The starting design was a 65-residue minibinder directed at the small subunit of bacterial acetolactate synthase.

Target sequence: MKQTLILFMQDEPGVLNRISSLVRRRNFNIESIVAGRTEINGITRMTLVVNEPNEAKRVNIYNNLKRLVDVFDVVDATKENCHVREHVLMKISLKPDEIHEIEKLVLGGNCKILDQDPKCMILEISGDESTVEENINILSKFEVLELLRSGKMAMISGDQERNKPFLTRSEP

Starting binder sequence: HSSSRINFTFHLRIRGKPYDLLDELFEAFSRVLRALDEDPSDEEAVREFFREARELQRRVDRRNQ

Folding the sequences together gives this model.
């Protein structure tokens, strides 16, 4: 069972150490981490995906993360109505007679040719997890020269205050 | 006067329990965040972080084979 947790925290070395210590102490299998600076200076957003089959342990990690110092909020996006997107850049090597196969994928609507020369092609894939994985698998039949993935980005649907739990409420 | 604030996001694919590598990643992330607090346009600090993150990803991948 995969659990997707979105953490909002202050940019402090101590908070990251506390997160890693908690994950180690609870012995979680981690699938991925996507983290970076937010639109607000000094605030980090981290998307943590864990693979834990035990529901009680999943609830425990969620609750323990919420109580960490300088962690302002934790959202369990697994249970929320959210949008998940990933953006991928792929550089492939192909022969001139193989170009028609790529054009068929482009007509399918989930990838786009960004650059093309006689030796290689750069493609953009964007979509949800299944769309991205399917197109990567199809394109991996060619020689893959380079693959860059953004990782999963998750945003909870609607104008709910839980998307900004640490901010002052917006005036209507 | 225009503040050029570098924003960035990184992705690390982990399978299993490589907690020592996670500690290294978070230390590197803390360093680049600190550097950007001092100089919000410090492109070299960001390039160094991604270099370290890429190497960490390779080490994770080797362990999960």
């Amino acid at each position: 069972m995969k659990q997707t947790l979105i953490l909002f925290m202050q940019d402090e070395p101590g908070v990251l150490n506390r997160i890693s210590s908690l994950v180690r102490r609870r012995n979680f299998n981690i699938e991925s981490i996507v983290a970076g600076r937010t639109e607000i200076n000094g605030i980090t957003r981290m998307t943590l995906v864990v693979n834990e089959p035990n529901e009680a342990k999943r609830v425990n990690i969620y609750n323990n993360l919420k109580r960490l110092v300088d962690v302002f909020d934790v959202v369990d996006a697994t249970k929320e109505n959210c949008h998940v997107r990933e953006h991928v850049l792929m550089k492939i090597s192909l022969k001139p007679d193989e170009i028609h196969e790529i054009e068929k994928l482009v007509l399918g609507g989930n990838c786009k040719i960004l650059d093309q020369d006689p030796k290689c092609m750069i493609l953009e894939i964007s979509g949800d997890e299944s769309t991205v994985e399917e197109n990567i698998n199809i394109l991996s039949k060619f020689e893959v020269l380079e693959l860059l993935r953004s990782g999963k980005m998750a945003m909870i649907s609607g104008d709910q205050e839980r998307n900004k739990p640490f901010l002052t409420r917006s005036e209507p | 006067h225009s503040s050029s604030r570098i924003n960035f996001t990184f992705h690390l694919r982990i399978r299993g329990k490589p907690y020592d590598l996670l500690d290294e990643l978070f230390e590197a992330f803390s360093r680049v965040l600190r550097a950007l607090d001092e100089d919000p346009s410090d492109e070299e600090a960001v390039r160094e972080f991604f270099r370290e993150a890429r190497e960490l990803q390779r080490r994770v991948d080797r362990r999960n084979q």

All structures and changes in binding described here were computed, not measured.

The binder lay against the target with a strand and a helix. Along the strand, binder Phe8, Phe10, Leu12 and Ile14 formed backbone hydrogen bonds with target Arg37, Ala35, Ile33 and Glu31, respectively. From the helix, binder Tyr19, Leu22, Phe26 and Phe29 covered a largely hydrophobic surface that included target Leu16, Val23 and Ile33, while binder Asp23 formed a salt bridge with target Arg24. Each step mutated the parent sequence, meaning the best binder sequence so far, and was compared with it.

## Step 1: F10L/L36G

F10L/L36G left the design a weaker predicted binder. Binder Phe10 had rested against target Ile33 and Ala35, and binder Leu36 against target Arg37. The variant could not be placed reliably on the target. Smaller side chains may have filled the interface less well, but the two effects were not separated.

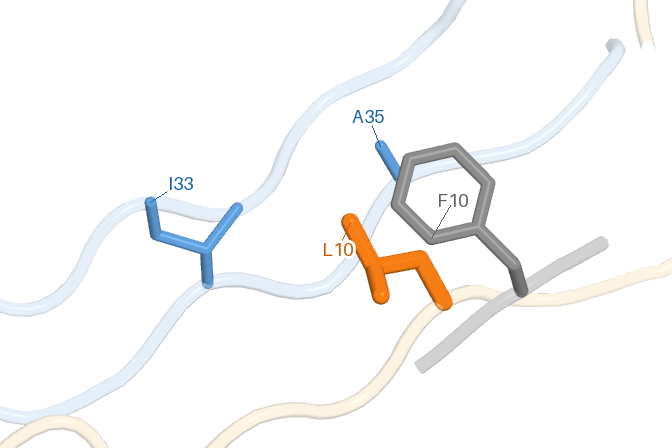
F10L near target Ile33 and Ala35, with the old side chain gray, the new one orange and target residues blue. These views use one predicted model apiece and draw its polar contacts as dashes; only those that persist from model to model count as bonds in the text.

## Step 2: I6Y/F8Q

The binder was modified through I6Y/F8Q, and its predicted affinity fell. Both original residues had hydrogen-bonded to target Arg37 through their backbones, and the ring of binder Phe8 also lay against it. The new binding mode was uncertain, so losing that ring was only one possible cause.

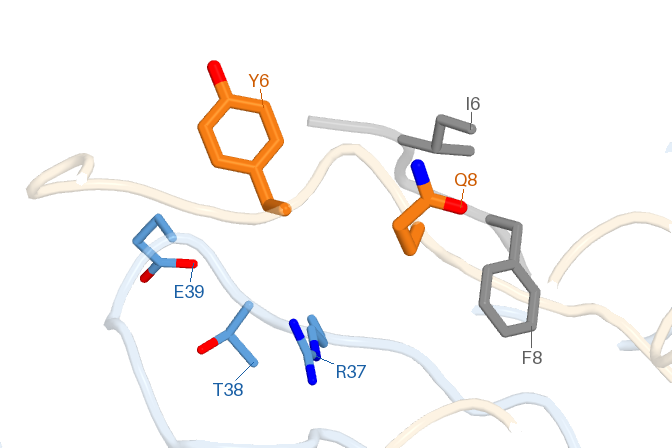
I6Y/F8Q beside target Arg37, Thr38 and Glu39.

## Step 3: L36M

With L36M applied, predicted binding was roughly maintained. The leucine had packed against target Arg37, which methionine only grazed. Elsewhere, one hydrogen bond was exchanged for another, and binder Phe10 lost contact with target Ile33. Close packing at position 36 appeared dispensable, and the parent sequence was kept.

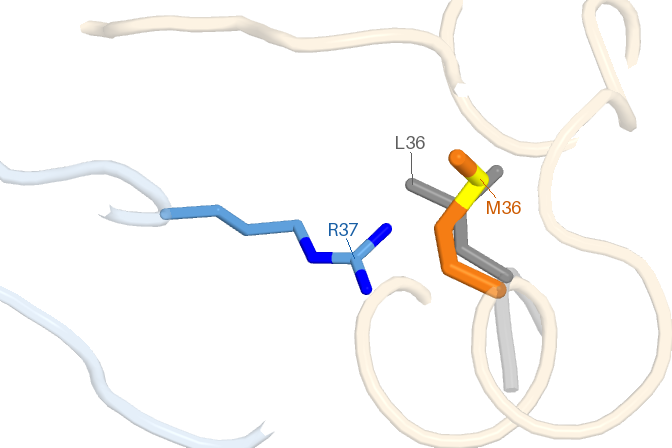
L36M beside target Arg37.

## Step 4: L22S

In the computational screen, L22S was predicted to weaken binding greatly. Binder Leu22 had covered target Ser20 and Ile33, and no dependable complex emerged with serine. A small polar side chain probably could not replace this hydrophobic packing between the target's helix and strand.

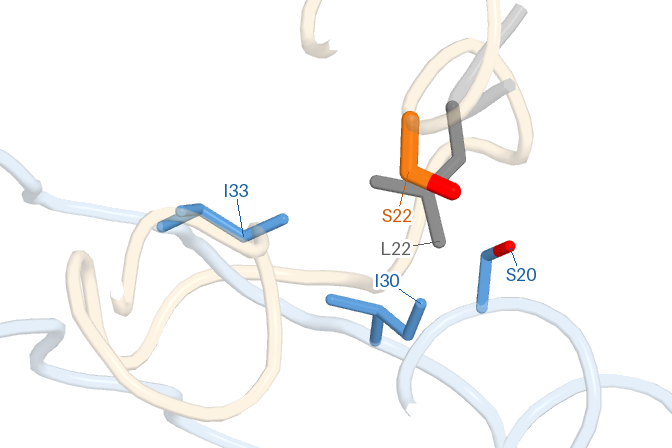
L22S overlaid on the parent pose, near target Ser20, Ile30 and Ile33.

## Step 5: L36E

L36E left the design about as good a predicted binder and was not retained. Unlike leucine, glutamate scarcely reached target Arg37. That arginine gained a salt bridge with binder Asp37 and a hydrogen bond with the backbone of binder Leu33, but lost its hydrogen bond to binder Ile6 and its packing with binder Phe8. Gains and losses may have balanced.

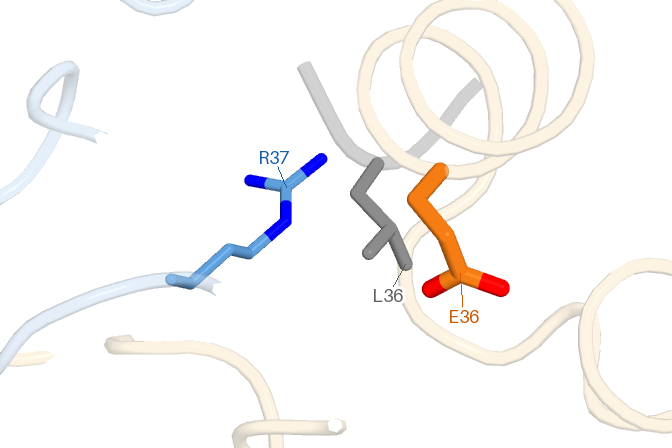
L36E beside target Arg37.

## Step 6: S30G

The binder was altered through S30G, and its computed affinity held about steady. Binder Ser30 had sat against target Pro13, whereas glycine only brushed target Pro13 and Leu16. The serine contact apparently contributed little, and the parent sequence stayed unchanged.

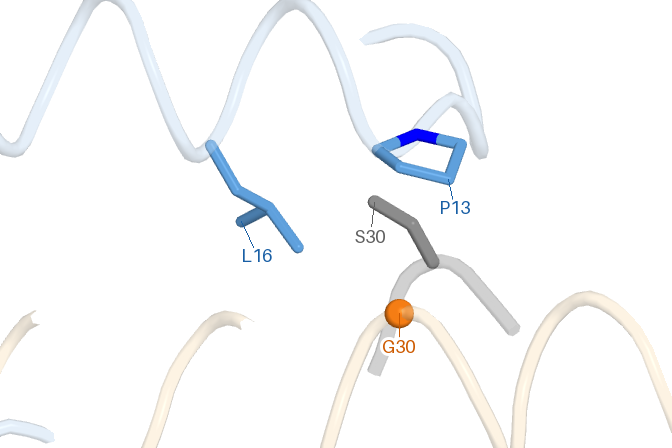
S30G near target Pro13 and Leu16.

## Step 7: I14K

With I14K applied, predicted binding was reduced. Binder Ile14 had packed against target Ile30 while pairing with the backbone of target Glu31. The variant's position was uncertain, but a charged side chain plausibly suited this hydrophobic site poorly.

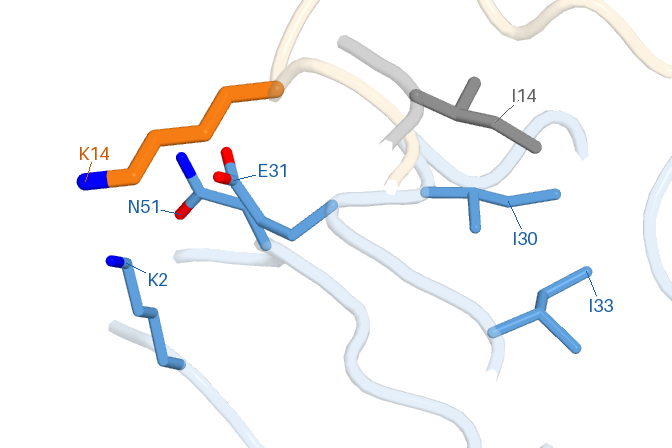
I14K overlaid on the parent pose, near target Ile30, Glu31 and Ile33.

## Step 8: H11V/I14H

H11V/I14H was predicted to weaken binding. Binder His11 had contacted target Val34, Ser150 and Gly151, and binder Ile14 had met target Ile30. No trustworthy arrangement was found for the variant. Histidine may have been too polar for position 14, as lysine seemed to be, although H11V could also have contributed.

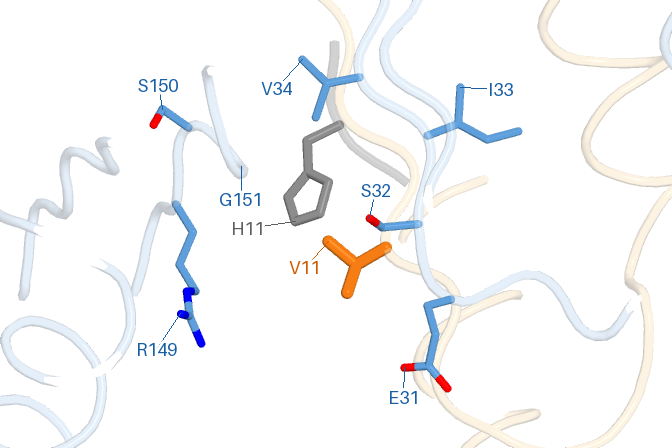
H11V overlaid on the parent pose, near target Val34, Ser150 and Gly151.

## Step 9: I14L

I14L made the design a far stronger predicted binder and was carried into the parent sequence. Leucine kept the contact with target Ile30 and the backbone bond to target Glu31, and additionally reached target Ile33. Binder Phe10 lost its own contact with that residue, and binder Ser30 its contact with target Pro13. Moving the side-chain branch farther from the backbone probably improved the fit while preserving hydrophobicity.

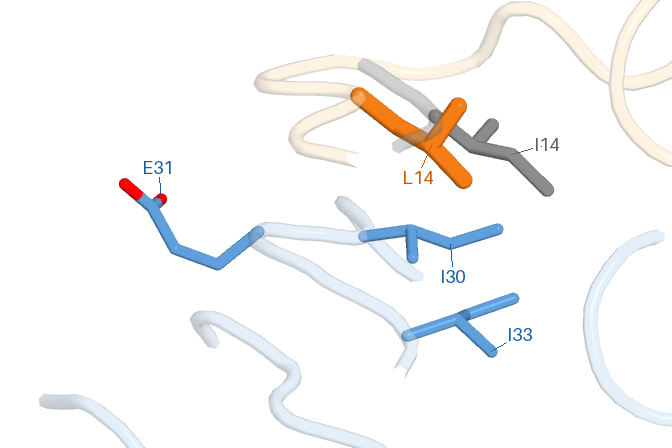
I14L among target Ile30, Glu31 and Ile33.

## Step 10: H11A

The new parent sequence was modified through H11A, and its predicted affinity fell. Histidine had lain against target Val34 and Arg149, whereas alanine touched target Val34 and Ser150. A methyl group presumably covered less of this surface than the imidazole ring.

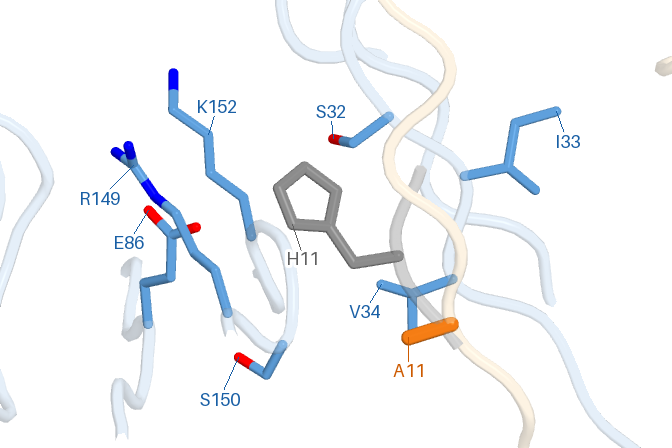
H11A near target Val34, Arg149 and Ser150.

## Step 11: R5D/L36Y

With R5D/L36Y applied, modelled binding was sharply reduced. Despite lying near the like-charged target Arg37, binder Arg5 had packed against it and hydrogen-bonded to target Asn41 and the backbone of target Thr38. Aspartate made no consistent contact, while binder Tyr36 still met target Arg37 as leucine had. The contacts pointed toward position 5, but R5D was not tested alone.

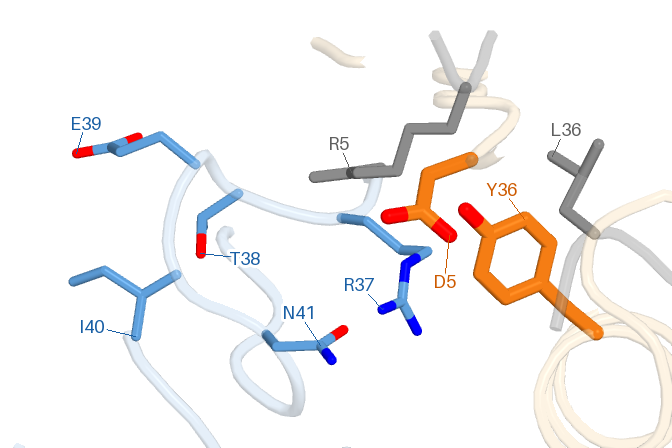
R5D/L36Y near target Arg37, Thr38 and Asn41.

## Step 12: Y19M/F29H

In the screen, Y19M/F29H was predicted to weaken binding severely. Binder Tyr19 had combined packing around target Val23 and Arg24 with a hydrogen bond to the backbone of target Phe28. Binder Phe29 had covered target Leu16, Ala35, Gly36 and Thr44. The variant had no well-defined placement, and either losing the phenol or introducing a polar ring could have been responsible.

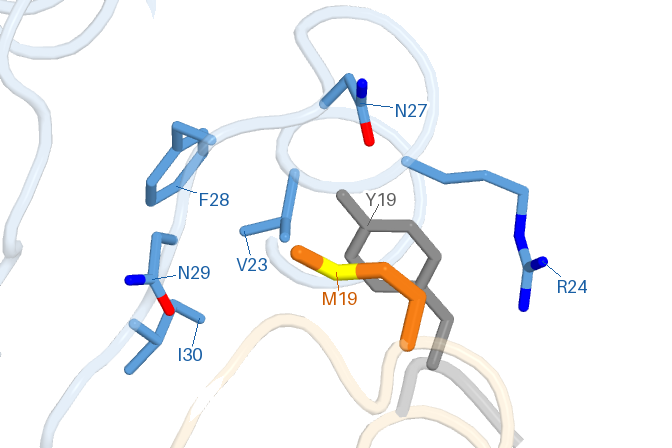
Y19M near target Val23, Arg24, Asn27 and Phe28.

## Step 13: F8R

F8R left the design a much weaker predicted binder. Binder Phe8 had engaged target Arg37 through both backbone pairing and packing. The new contacts could not be established, but replacing a flat ring with a second positive charge may have caused repulsion.

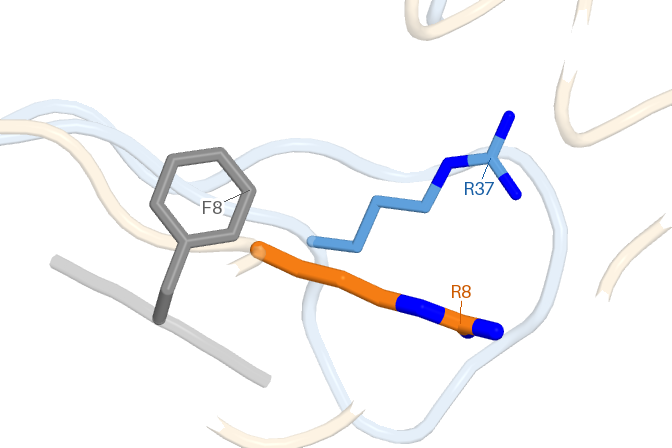
F8R beside target Arg37.

## Step 14: G16Y/K17T

The binder's loop was modified through G16Y/K17T, and computed affinity fell steeply. Tyrosine lost the glycine's backbone bond to target Ile30 and hardly touched the target. Threonine bonded to the backbones of target Phe28 and Ile30, replacing the lysine's contacts with target Asn27, Phe28 and Asn29. Despite some gains elsewhere, binder Leu14 lost its packing with target Ile33, suggesting that the altered loop disturbed its neighbours.

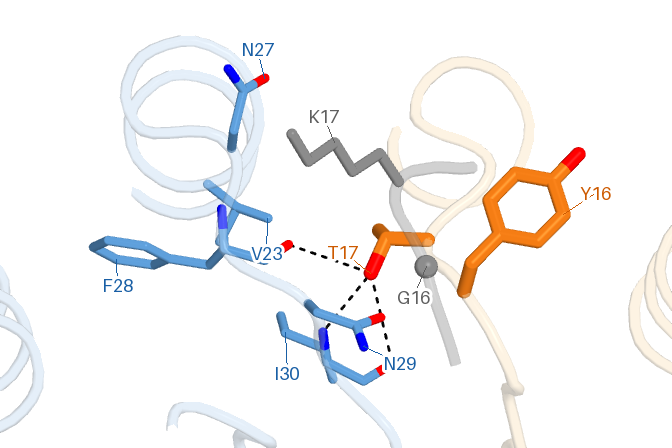
G16Y/K17T near target Asn27, Phe28, Asn29 and Ile30.

## Step 15: L12F/D37H

With L12F/D37H applied, predicted binding was enhanced, and both mutations entered the parent sequence. Binder Phe12 kept the leucine's backbone bond to target Ile33. Binder Asp37 had only skimmed target Arg37, and histidine made no lasting contact. Among other shifts, binder Tyr19 gained a hydrogen bond to target Asn27, while binder Gly16 lost its bond to target Ile30. These contacts did not explain the improvement, and neither mutation could be credited alone.

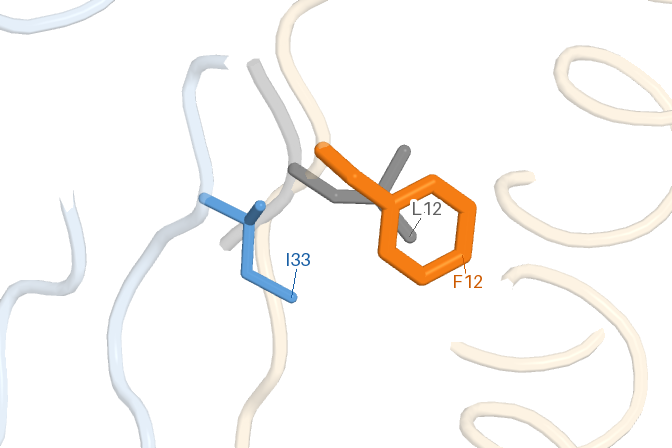
L12F beside target Ile33.

## Step 16: F8R

Applied to the updated parent sequence, F8R was predicted to weaken binding greatly. Binder Phe8 had still paired with and packed against target Arg37, and arginine again gave no reliable complex, consistent with the repulsion inferred earlier.

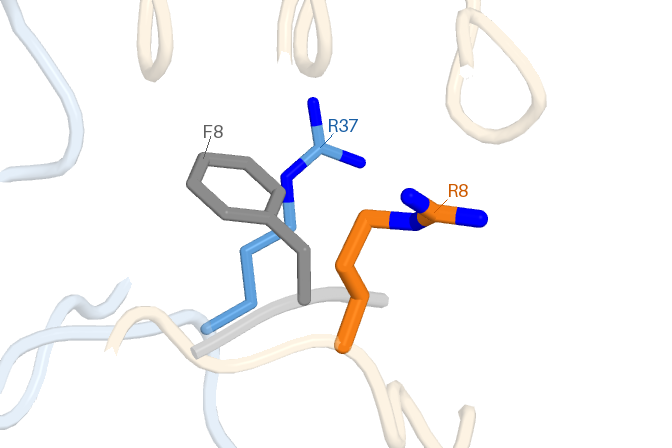
F8R next to target Arg37.

## Step 17: T9L/F29T

T9L/F29T left the design a far weaker predicted binder. Where binder Thr9 had made only glancing contacts, leucine reached target Ala35, Ser150 and Met153. However, binder Thr29 retained only target Leu16, losing target Ala35 and Thr44, and binder Leu14, Lys17 and Leu22 also lost packing. Removing the ring may have outweighed the new strand contacts, although the mutations were not separated.

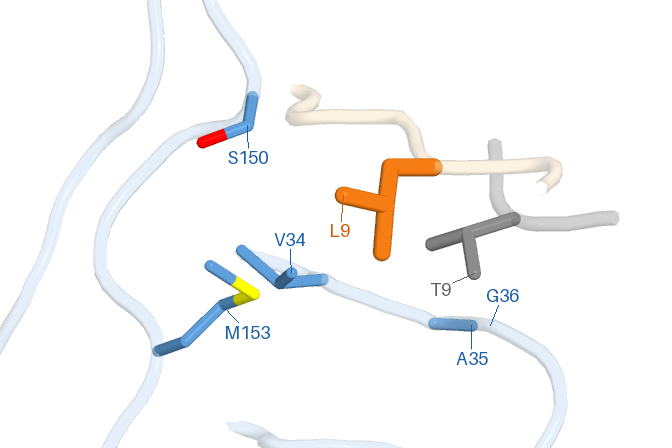
T9L near target Ala35, Ser150 and Met153.

## Step 18: K17Y/F29K

The binder was changed through K17Y/F29K, and its predicted affinity dropped sharply. Binder Lys17 had engaged target Asn27 and Asn29, and binder Phe29 had covered target Leu16, Ala35 and Thr44. The variant could not be positioned with confidence. Burying a charge at position 29 was a plausible penalty, but the loop mutation may also have mattered.

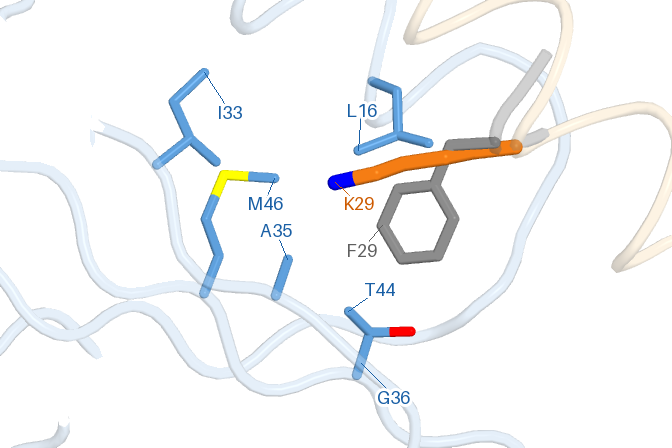
F29K overlaid on the parent pose, near target Leu16, Ala35 and Thr44.

## Final design and target preferences

The best design carried L12F/I14L/D37H. Its interface was modelled with confidence, and its predicted binding was far stronger than that of the starting design.

Final binder sequence: HSSSRINFTFHFRLRGKPYDLLDELFEAFSRVLRALHEDPSDEEAVREFFREARELQRRVDRRNQ

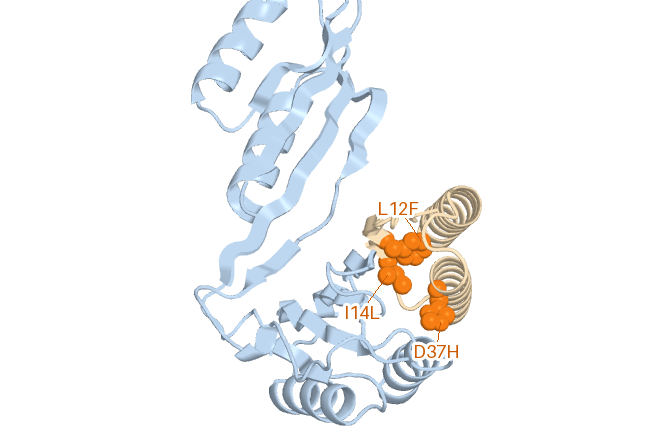
The final complex, with the target pale blue, the binder pale orange and the side chains of L12F/I14L/D37H as orange spheres.

The predictions favored a binder strand paired through positions 8, 10, 12 and 14 with the target strand from Glu31 to Arg37. Leucine was the best residue tried at binder position 14, reaching target Ile30 and Ile33. Phenylalanine was preferred at position 8, and histidine over alanine at position 11. L12F/D37H was favored as a pair, for unclear reasons.

On the helix, the models favored large aromatic or hydrophobic side chains at binder Tyr19, Leu22 and Phe29, though only Leu22 was tested alone. Binder Phe26 and the Asp23 salt bridge persisted but were never varied. Paired mutations also tentatively supported keeping binder Arg5, Gly16 and Lys17, whereas positions 30 and 36 tolerated the single mutations tried. The predictions argued against a positive charge at binder position 8 and against polar or charged side chains at positions 14, 22 and probably 29.